# A minibinder against a putative thymidylate synthase

The starting design is a 67-residue minibinder that sets two helices and a pair of strands against its target, a putative thymidylate synthase from Stappiaceae. Every structure here is a computed model of the complex, and every outcome is a prediction rather than a measurement.

Target: MLEISTPATLLDMAELGGGKTRVHWAILREMRDGGKTWAFRNEGELIGIAGLYPITGDAWEAWFNLKPEMGGHLDQMFRAIRLTLQSGDYPEIIVICTSRAGKIMARRMGFSFAETCDAGEIWKWVKSSEAVAATRQQPSQKRTRKSNSAAV

Starting design: MELEPDLDMYARILLARAKSEGRLEVPVDDKRTFVFTPSSISVRKKDDIVDEEDEDVVKAFDDEFFN

Predicted structure:
């Protein structure tokens, strides 16, 4: 069963993302401390890390570092990522895709192609219409069906 | 697992923030700071301290993104 923890530890980051020099550690530390991170485990074994890092006042960039062992857990990972993004306060998320596999994964996580740039393709995440419906339901603890019947 | 490609990804993201905000400073230790600007990646040092391994890594990033 896929186990998810947040934030990823600095040691988790180093295991998958390197950590040979003080500059390398400084980069890992900034990605962890300056953004949001998650670690994926199966039976106690680290098999991936992922994160979001703020690039503008409103936009975040997603990144992933996955071991081959994640291949048996992709559906669980995609579902968890989709739920995590919808539950968070992320106005805009992008990811840069440079491979066909990366594009397939981005689509499975809820991203859509936006534009091409020098580094690859920019894919963008947008909250679903279910998030709009869920926002309307927040007042429902005090509202009658008559006053909000369109939501029910 | 390829360590250098993963660090290239992270550095590219940090550079994207520096391009948006004009500059991003990432502390390395009490004497050195890793500096991203829209046009450069460098290390700022308090003294004449030289660490060739760190400077080689920073130069490699700068060459990759700006050459």
């Amino acid at each position: 069963m896929l186990e998810i923890s947040t934030p990823a530890t600095l040691l988790d980051m180093a295991e998958l993302g390197g950590g040979k020099t003080r500059v390398h550690w400084a980069i890992l530390r900034e990605m962890r401390d300056g953004g949001k991170t998650w670690a994926f485990r199966n039976e106690g074994e680290l098999i991936g890390i992922a994160g979001l890092y703020p690039i503008t006042g409103d936009a975040w960039e997603a990144w992933f570092n996955l071991k081959p062992e994640m291949g048996g857990h992709l559906d669980q990972m995609f579902r968890a990522i989709r739920l995590t993004l919808q539950s968070g306060d992320y106005p805009e998320i992008i990811v840069i895709c440079t491979s066909r596999a990366g594009k397939i994964m981005a689509r499975r996580m809820g991203f859509s192609f936006a534009e091409t740039c020098d580094a690859g393709e920019i894919w963008k995440w947008v909250k679903s219409s279910e998030a709009v419906a869920a926002t309307r339901q927040q007042p429902s603890q005090k509202r009658t069906r008559k006053s909000n019947s369109a939501a029910v | 697992m390829e360590l250098e490609p993963d660090l290239d990804m992270y550095a590219r993201i940090l550079l994207a923030r520096a391009k948006s905000e004009g500059r991003l400073e990432v502390p390395v230790d009490d004497k050195r700071t890793f500096v991203f600007t829209p046009s450069s990646i460098s290390v700022r040092k308090k003294d004449d301290i030289v660490d060739e391994e760190d400077e080689d890594v920073v130069k490699a990033f700068d060459d990759e993104f700006f050459n």

On the binder's first helix, Tyr10, Ile13 and Leu14 cover a hydrophobic patch that includes target Ile27, Met31, Tyr53 and Trp63. The strands and second helix gather around target Arg22 and Val23, where binder Asp29, Asp51 and Asp54 form salt bridges with the arginine. Each design below changes the best binder so far, called the template, and is compared with it.

1. Asp29 to Ser and Asp54 to Lys replace two partners of target Arg22, the latter also touching target Val23. Predicted affinity is far lower, and the model finds no reliable placement for the binder. Removing two negative charges and adding a positive one beside an arginine is a likely cause, though the changes are not tested separately here.

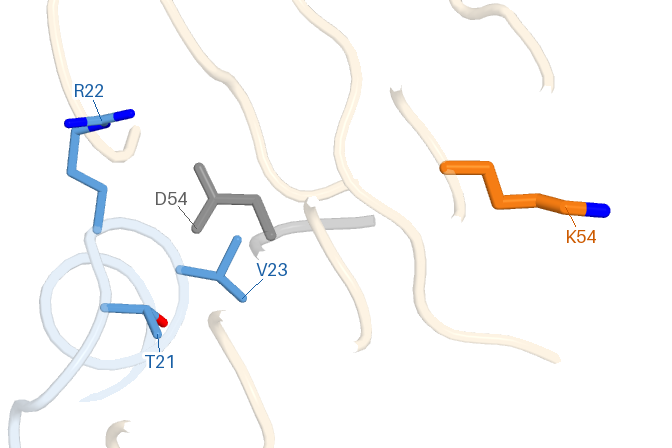
Asp54 to Lys, overlaid on the template's pose, with the old side chain gray, the new one orange, and target Thr21, Arg22 and Val23 blue. Here and below, any dashes link polar atoms that lie close in one sampled model; a bond that most other predictions lack is treated as absent in the text.

2. Asp29 to Asn swaps the first strand's partner for target Arg22 with a neutral side chain of similar shape. This is predicted to weaken binding greatly. Asn29 holds no lasting contact and the binder shifts, suggesting that the charge helps position the strand.

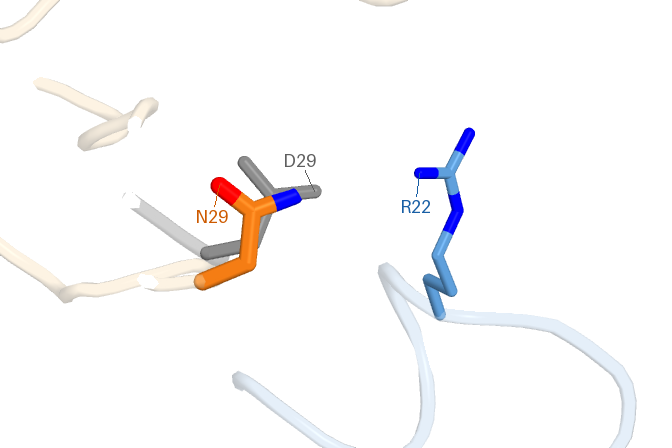
Asp29 to Asn beside target Arg22.

3. Glu53 to Asn shortens and neutralizes a second-helix residue that rests against target Thr21. The design underperforms in silico by a wide margin. Asn53 has no stable partner, and binder Asp54 and Phe61 lose touch with target Val23 and Ile27. Glutamate's reach or charge may help seat this helix.

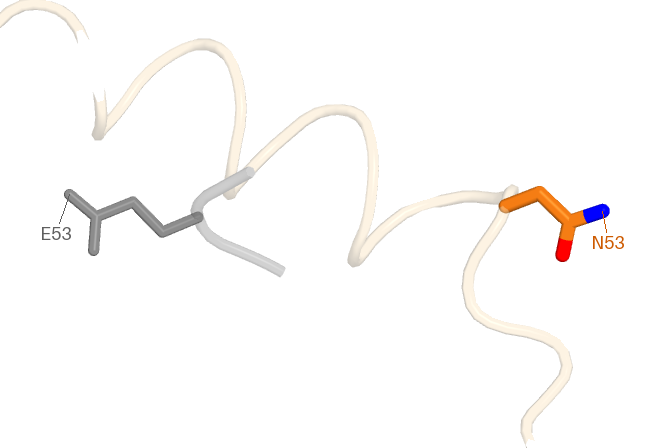
Glu53 to Asn, with the template overlaid on the new pose.

4. Met1 to Leu alters a terminal residue with no regular target contact, while Glu53 to His again replaces the neighbor of target Thr21. Together they are predicted to impair binding. Neither new residue engages the target, although contacts form elsewhere. Given design 3, losing the glutamate is the likelier cause.

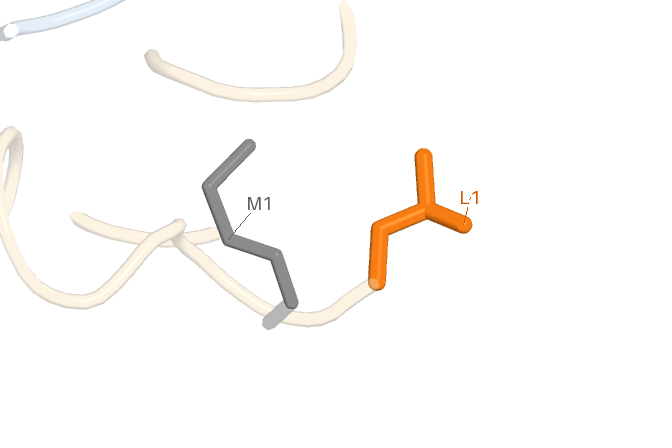
Met1 to Leu, with the template overlaid on the new pose.

5. Asp54 to Ile puts a branched hydrocarbon where the second helix meets target Arg22 and Val23. Predicted affinity is higher, and this becomes the template. Ile54 gives up the salt bridge but stays against Val23, which probably favors a nonpolar neighbor. Farther away, binder Arg12 gains a salt bridge to target Glu61 and contact with target Ile96.

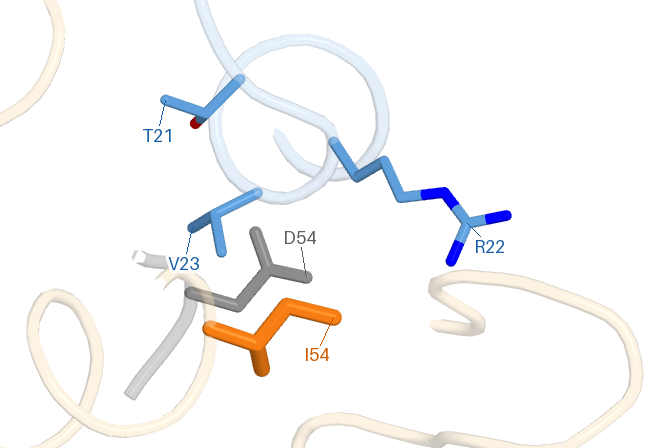
Asp54 to Ile beside target Thr21, Arg22 and Val23.

6. Val28 to Gln and Arg32 to Gln change both strands. Val28 lies against target Arg22 and Ala26, while Arg32 holds a like charge near that arginine. The pair is predicted to diminish binding sharply, and no convincing complex emerges. Losing valine's compact nonpolar fit may outweigh any relief from repulsion, but either change could be responsible.

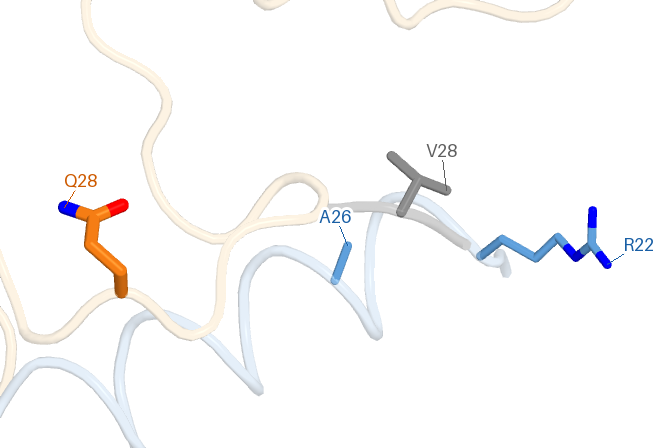
Val28 to Gln, overlaid on the template's pose, near target Arg22 and Ala26.

7. Leu7 to Thr places a smaller, more polar residue where the first helix touches target His24 and Ile27. Predicted affinity is about the same, so the template keeps leucine. Threonine reaches both target residues, suggesting that leucine's full bulk is unnecessary.

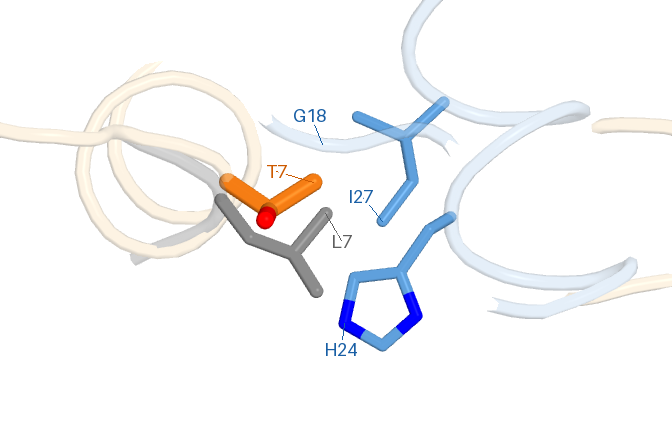
Leu7 to Thr with target Gly18, His24 and Ile27.

8. Asp51 to Glu lengthens an acidic loop residue that only grazes target Arg22 in the current template. Binding is predicted to weaken substantially. Glu51 finds no consistent partner, and binder Glu53 parts from target Thr21. The loop may need aspartate's shorter geometry, but these contacts hardly explain so large an effect.

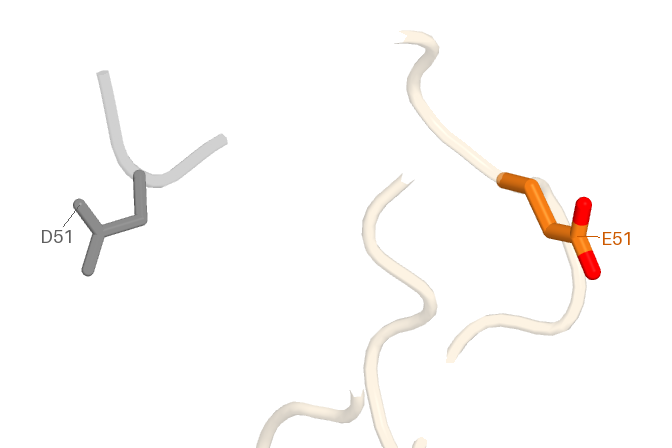
Asp51 to Glu, with the template overlaid on the new pose.

9. Asp8 to Ile changes a first-helix position without a stable target contact, and Phe61 to Leu trims a second-helix residue lying on target Ile27. The design outperforms the template in silico, and both changes carry forward. Ile8 remains off the interface, while Leu61 just brushes target Val23 and Ile27. Binder Glu4, Ile54 and Val57 now meet target Lys20, Arg22 and Thr21, respectively. The binder may settle more snugly, though neither change can be credited alone.

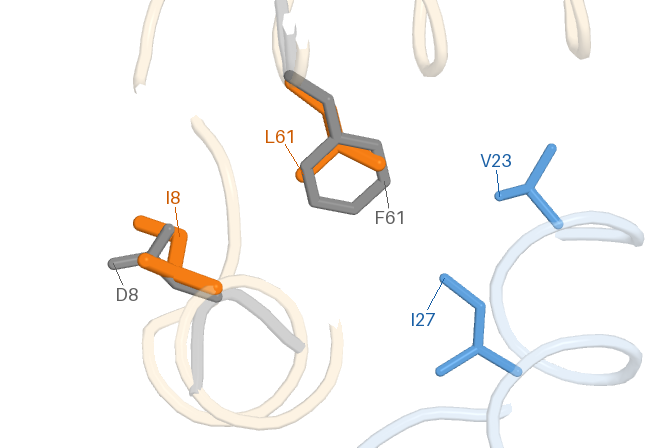
Phe61 to Leu and Asp8 to Ile, with target Val23 and Ile27.

10. Ile13 to Tyr brings an aromatic ring to a position nestled among target Met31, Tyr53, Glu61 and Trp63. Predicted affinity is lower. The tyrosine misses target Tyr53, and binder Met9 and Tyr10 come away from target Trp63. The ring probably crowds the site, a cost that new polar contacts elsewhere do not appear to repay.

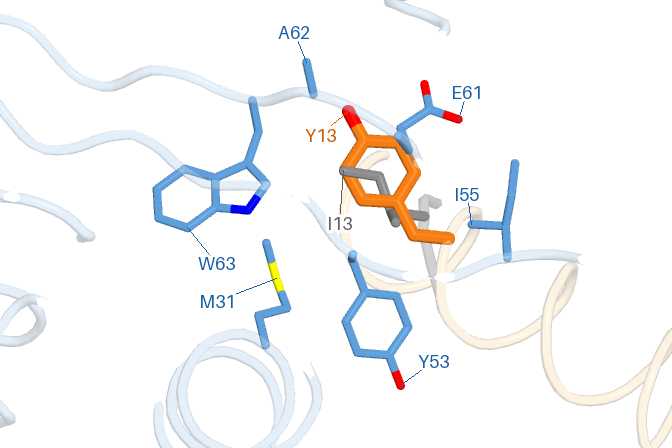
Ile13 to Tyr among target Met31, Tyr53, Glu61 and Trp63.

11. Phe34 to Asp replaces a second-strand ring that touches target Val23 and Ile27. Alongside it, Glu53 to Asp shortens a residue that contacts target Thr21 and now also forms a salt bridge with target Arg22. The combination is predicted to impair binding severely, leaving the binder's position uncertain. A charge beside nonpolar residues and a shorter reach toward the arginine could both contribute.

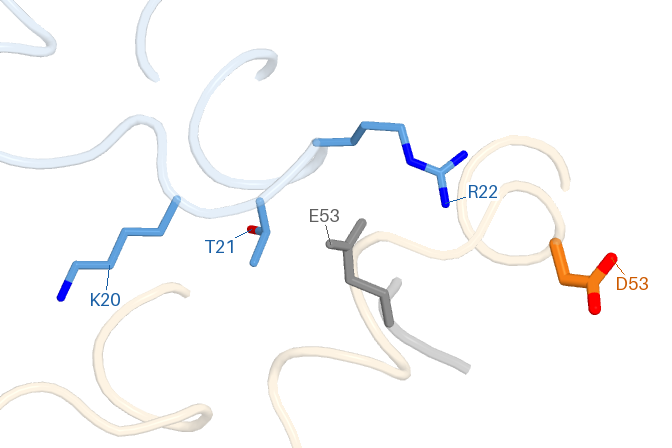
Glu53 to Asp, overlaid on the template's pose, near target Lys20, Thr21 and Arg22.

12. Ser20 to Glu replaces a first-helix residue that hydrogen-bonds to the backbone of target Ile55. Predicted binding is essentially unchanged, and serine stays. Glu20 lies along target Ile55 and Thr56, which may compensate for the missing hydrogen bond.

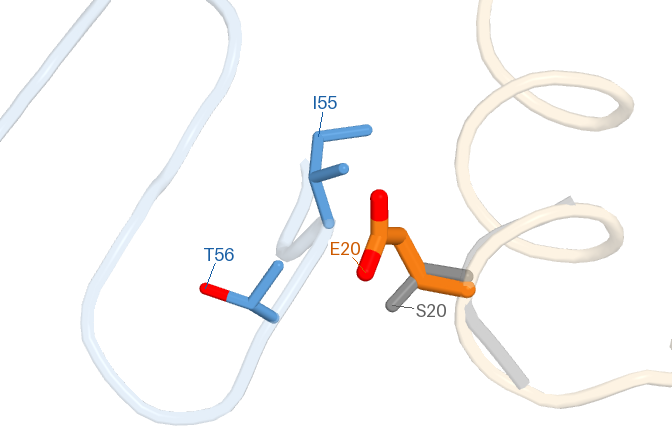
Ser20 to Glu beside target Ile55 and Thr56.

13. Leu7 to Phe enlarges the side chain facing target His24 and Ile27. In silico, the design performs on a par with the template, which is retained. The ring keeps both contacts and adds target Val23, while binder Val57 leaves target Thr21. Taken with design 7, this suggests a position that accepts several sizes.

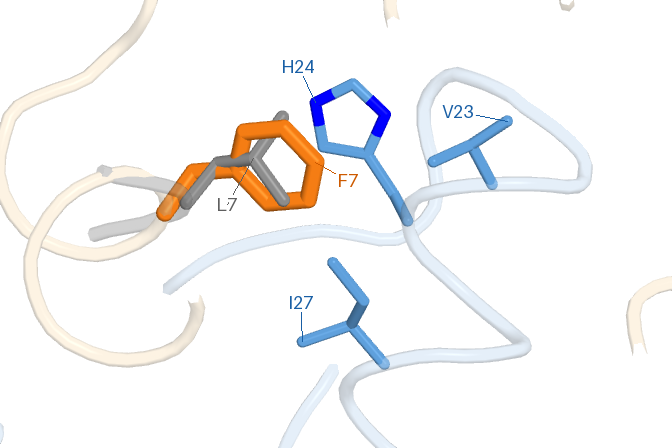
Leu7 to Phe with target Val23, His24 and Ile27.

14. Glu4 to Leu changes a loop residue that touches target His24 and forms a salt bridge with target Lys20. Ile13 to Trp adds bulk among target Met31, Tyr53, Glu61 and Trp63. Predicted affinity is much lower. Leu4 merely skims His24. Trp13 hydrogen-bonds to Glu61 but loses Tyr53, and binder Met9 and Tyr10 again separate from target Trp63. Crowding like that in design 10 seems likely, perhaps compounded by the lost salt bridge.

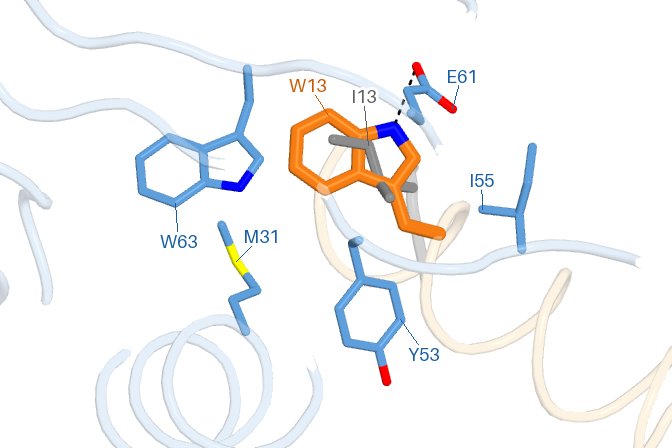
Ile13 to Trp among target Met31, Tyr53, Glu61 and Trp63.

15. Phe34 to Ala reduces the side chain on target Val23 and Ile27 to a methyl group. This is predicted to strengthen binding, giving a new template. Ala34 makes no persistent contact itself, but binder Val28 reaches target Val23, and binder Glu53 presses against target Arg22 and hydrogen-bonds to its backbone. Removing the ring without adding a charge may let these residues move closer.

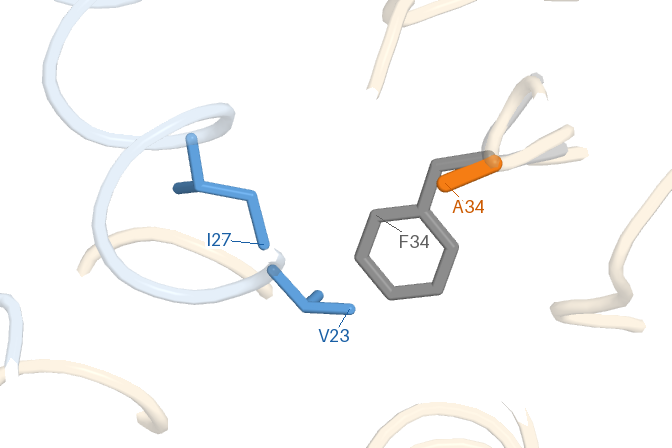
Phe34 to Ala near target Val23 and Ile27.

16. Arg12 to Leu replaces the first-helix residue that pairs with target Glu61 and leans on target Ile96. The change is predicted to diminish binding greatly and is not kept. Leu12 holds neither contact, the binder shifts, and its Arg17 loses a hydrogen bond to target Tyr53. The long, positive side chain at position 12 probably helps anchor the helix.

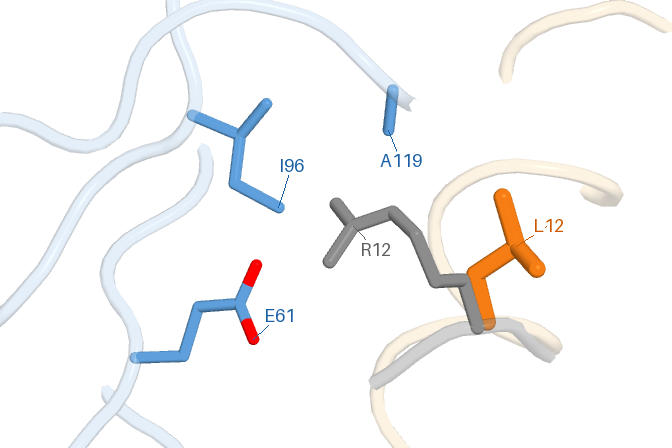
Arg12 to Leu with target Glu61, Ile96 and Ala119.

The best overall is design 15, which carries Asp8 to Ile, Phe34 to Ala, Asp54 to Ile and Phe61 to Leu. Its predicted affinity is far higher than the starting design's, and its interface is modeled with confidence.

Final design: MELEPDLIMYARILLARAKSEGRLEVPVDDKRTAVFTPSSISVRKKDDIVDEEIEDVVKALDDEFFN

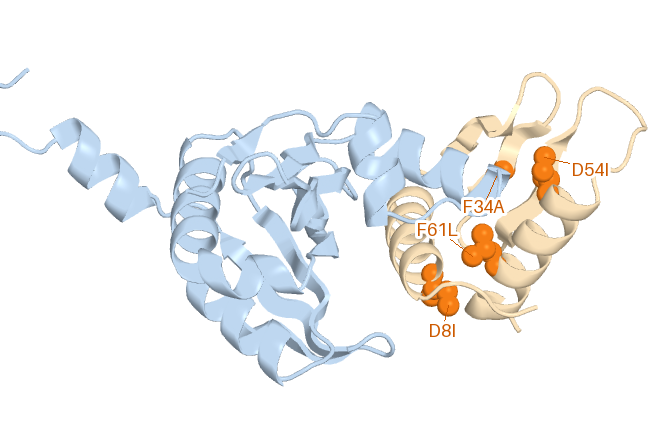
The final complex, with the target pale blue, the binder pale orange, and side chains that differ from the start as orange spheres.

Against this target, the predictions favor a helix that lays Met9, Tyr10, Ile13 and Leu14 on the hydrophobic patch, with isoleucine preferred over a large aromatic at position 13. Polar contacts frame that patch, notably binder Arg12 with target Glu61 and binder Arg17 with target Tyr53. Binder positions 7 and 20 tolerate the alternatives tried.

Around target Arg22, the predictions favor keeping binder Asp29, Asp51 and Glu53, although Asp29 has no regular contact in the final model. Near target Val23 and Ile27, they favor modest nonpolar side chains on the binder: Val28, Ala34, Ile54 and, tested only alongside Ile8, Leu61. The changes to avoid are neutralizing positions 29 or 53, lengthening Asp51, crowding position 13, and trading Arg12 for a nonpolar residue such as leucine.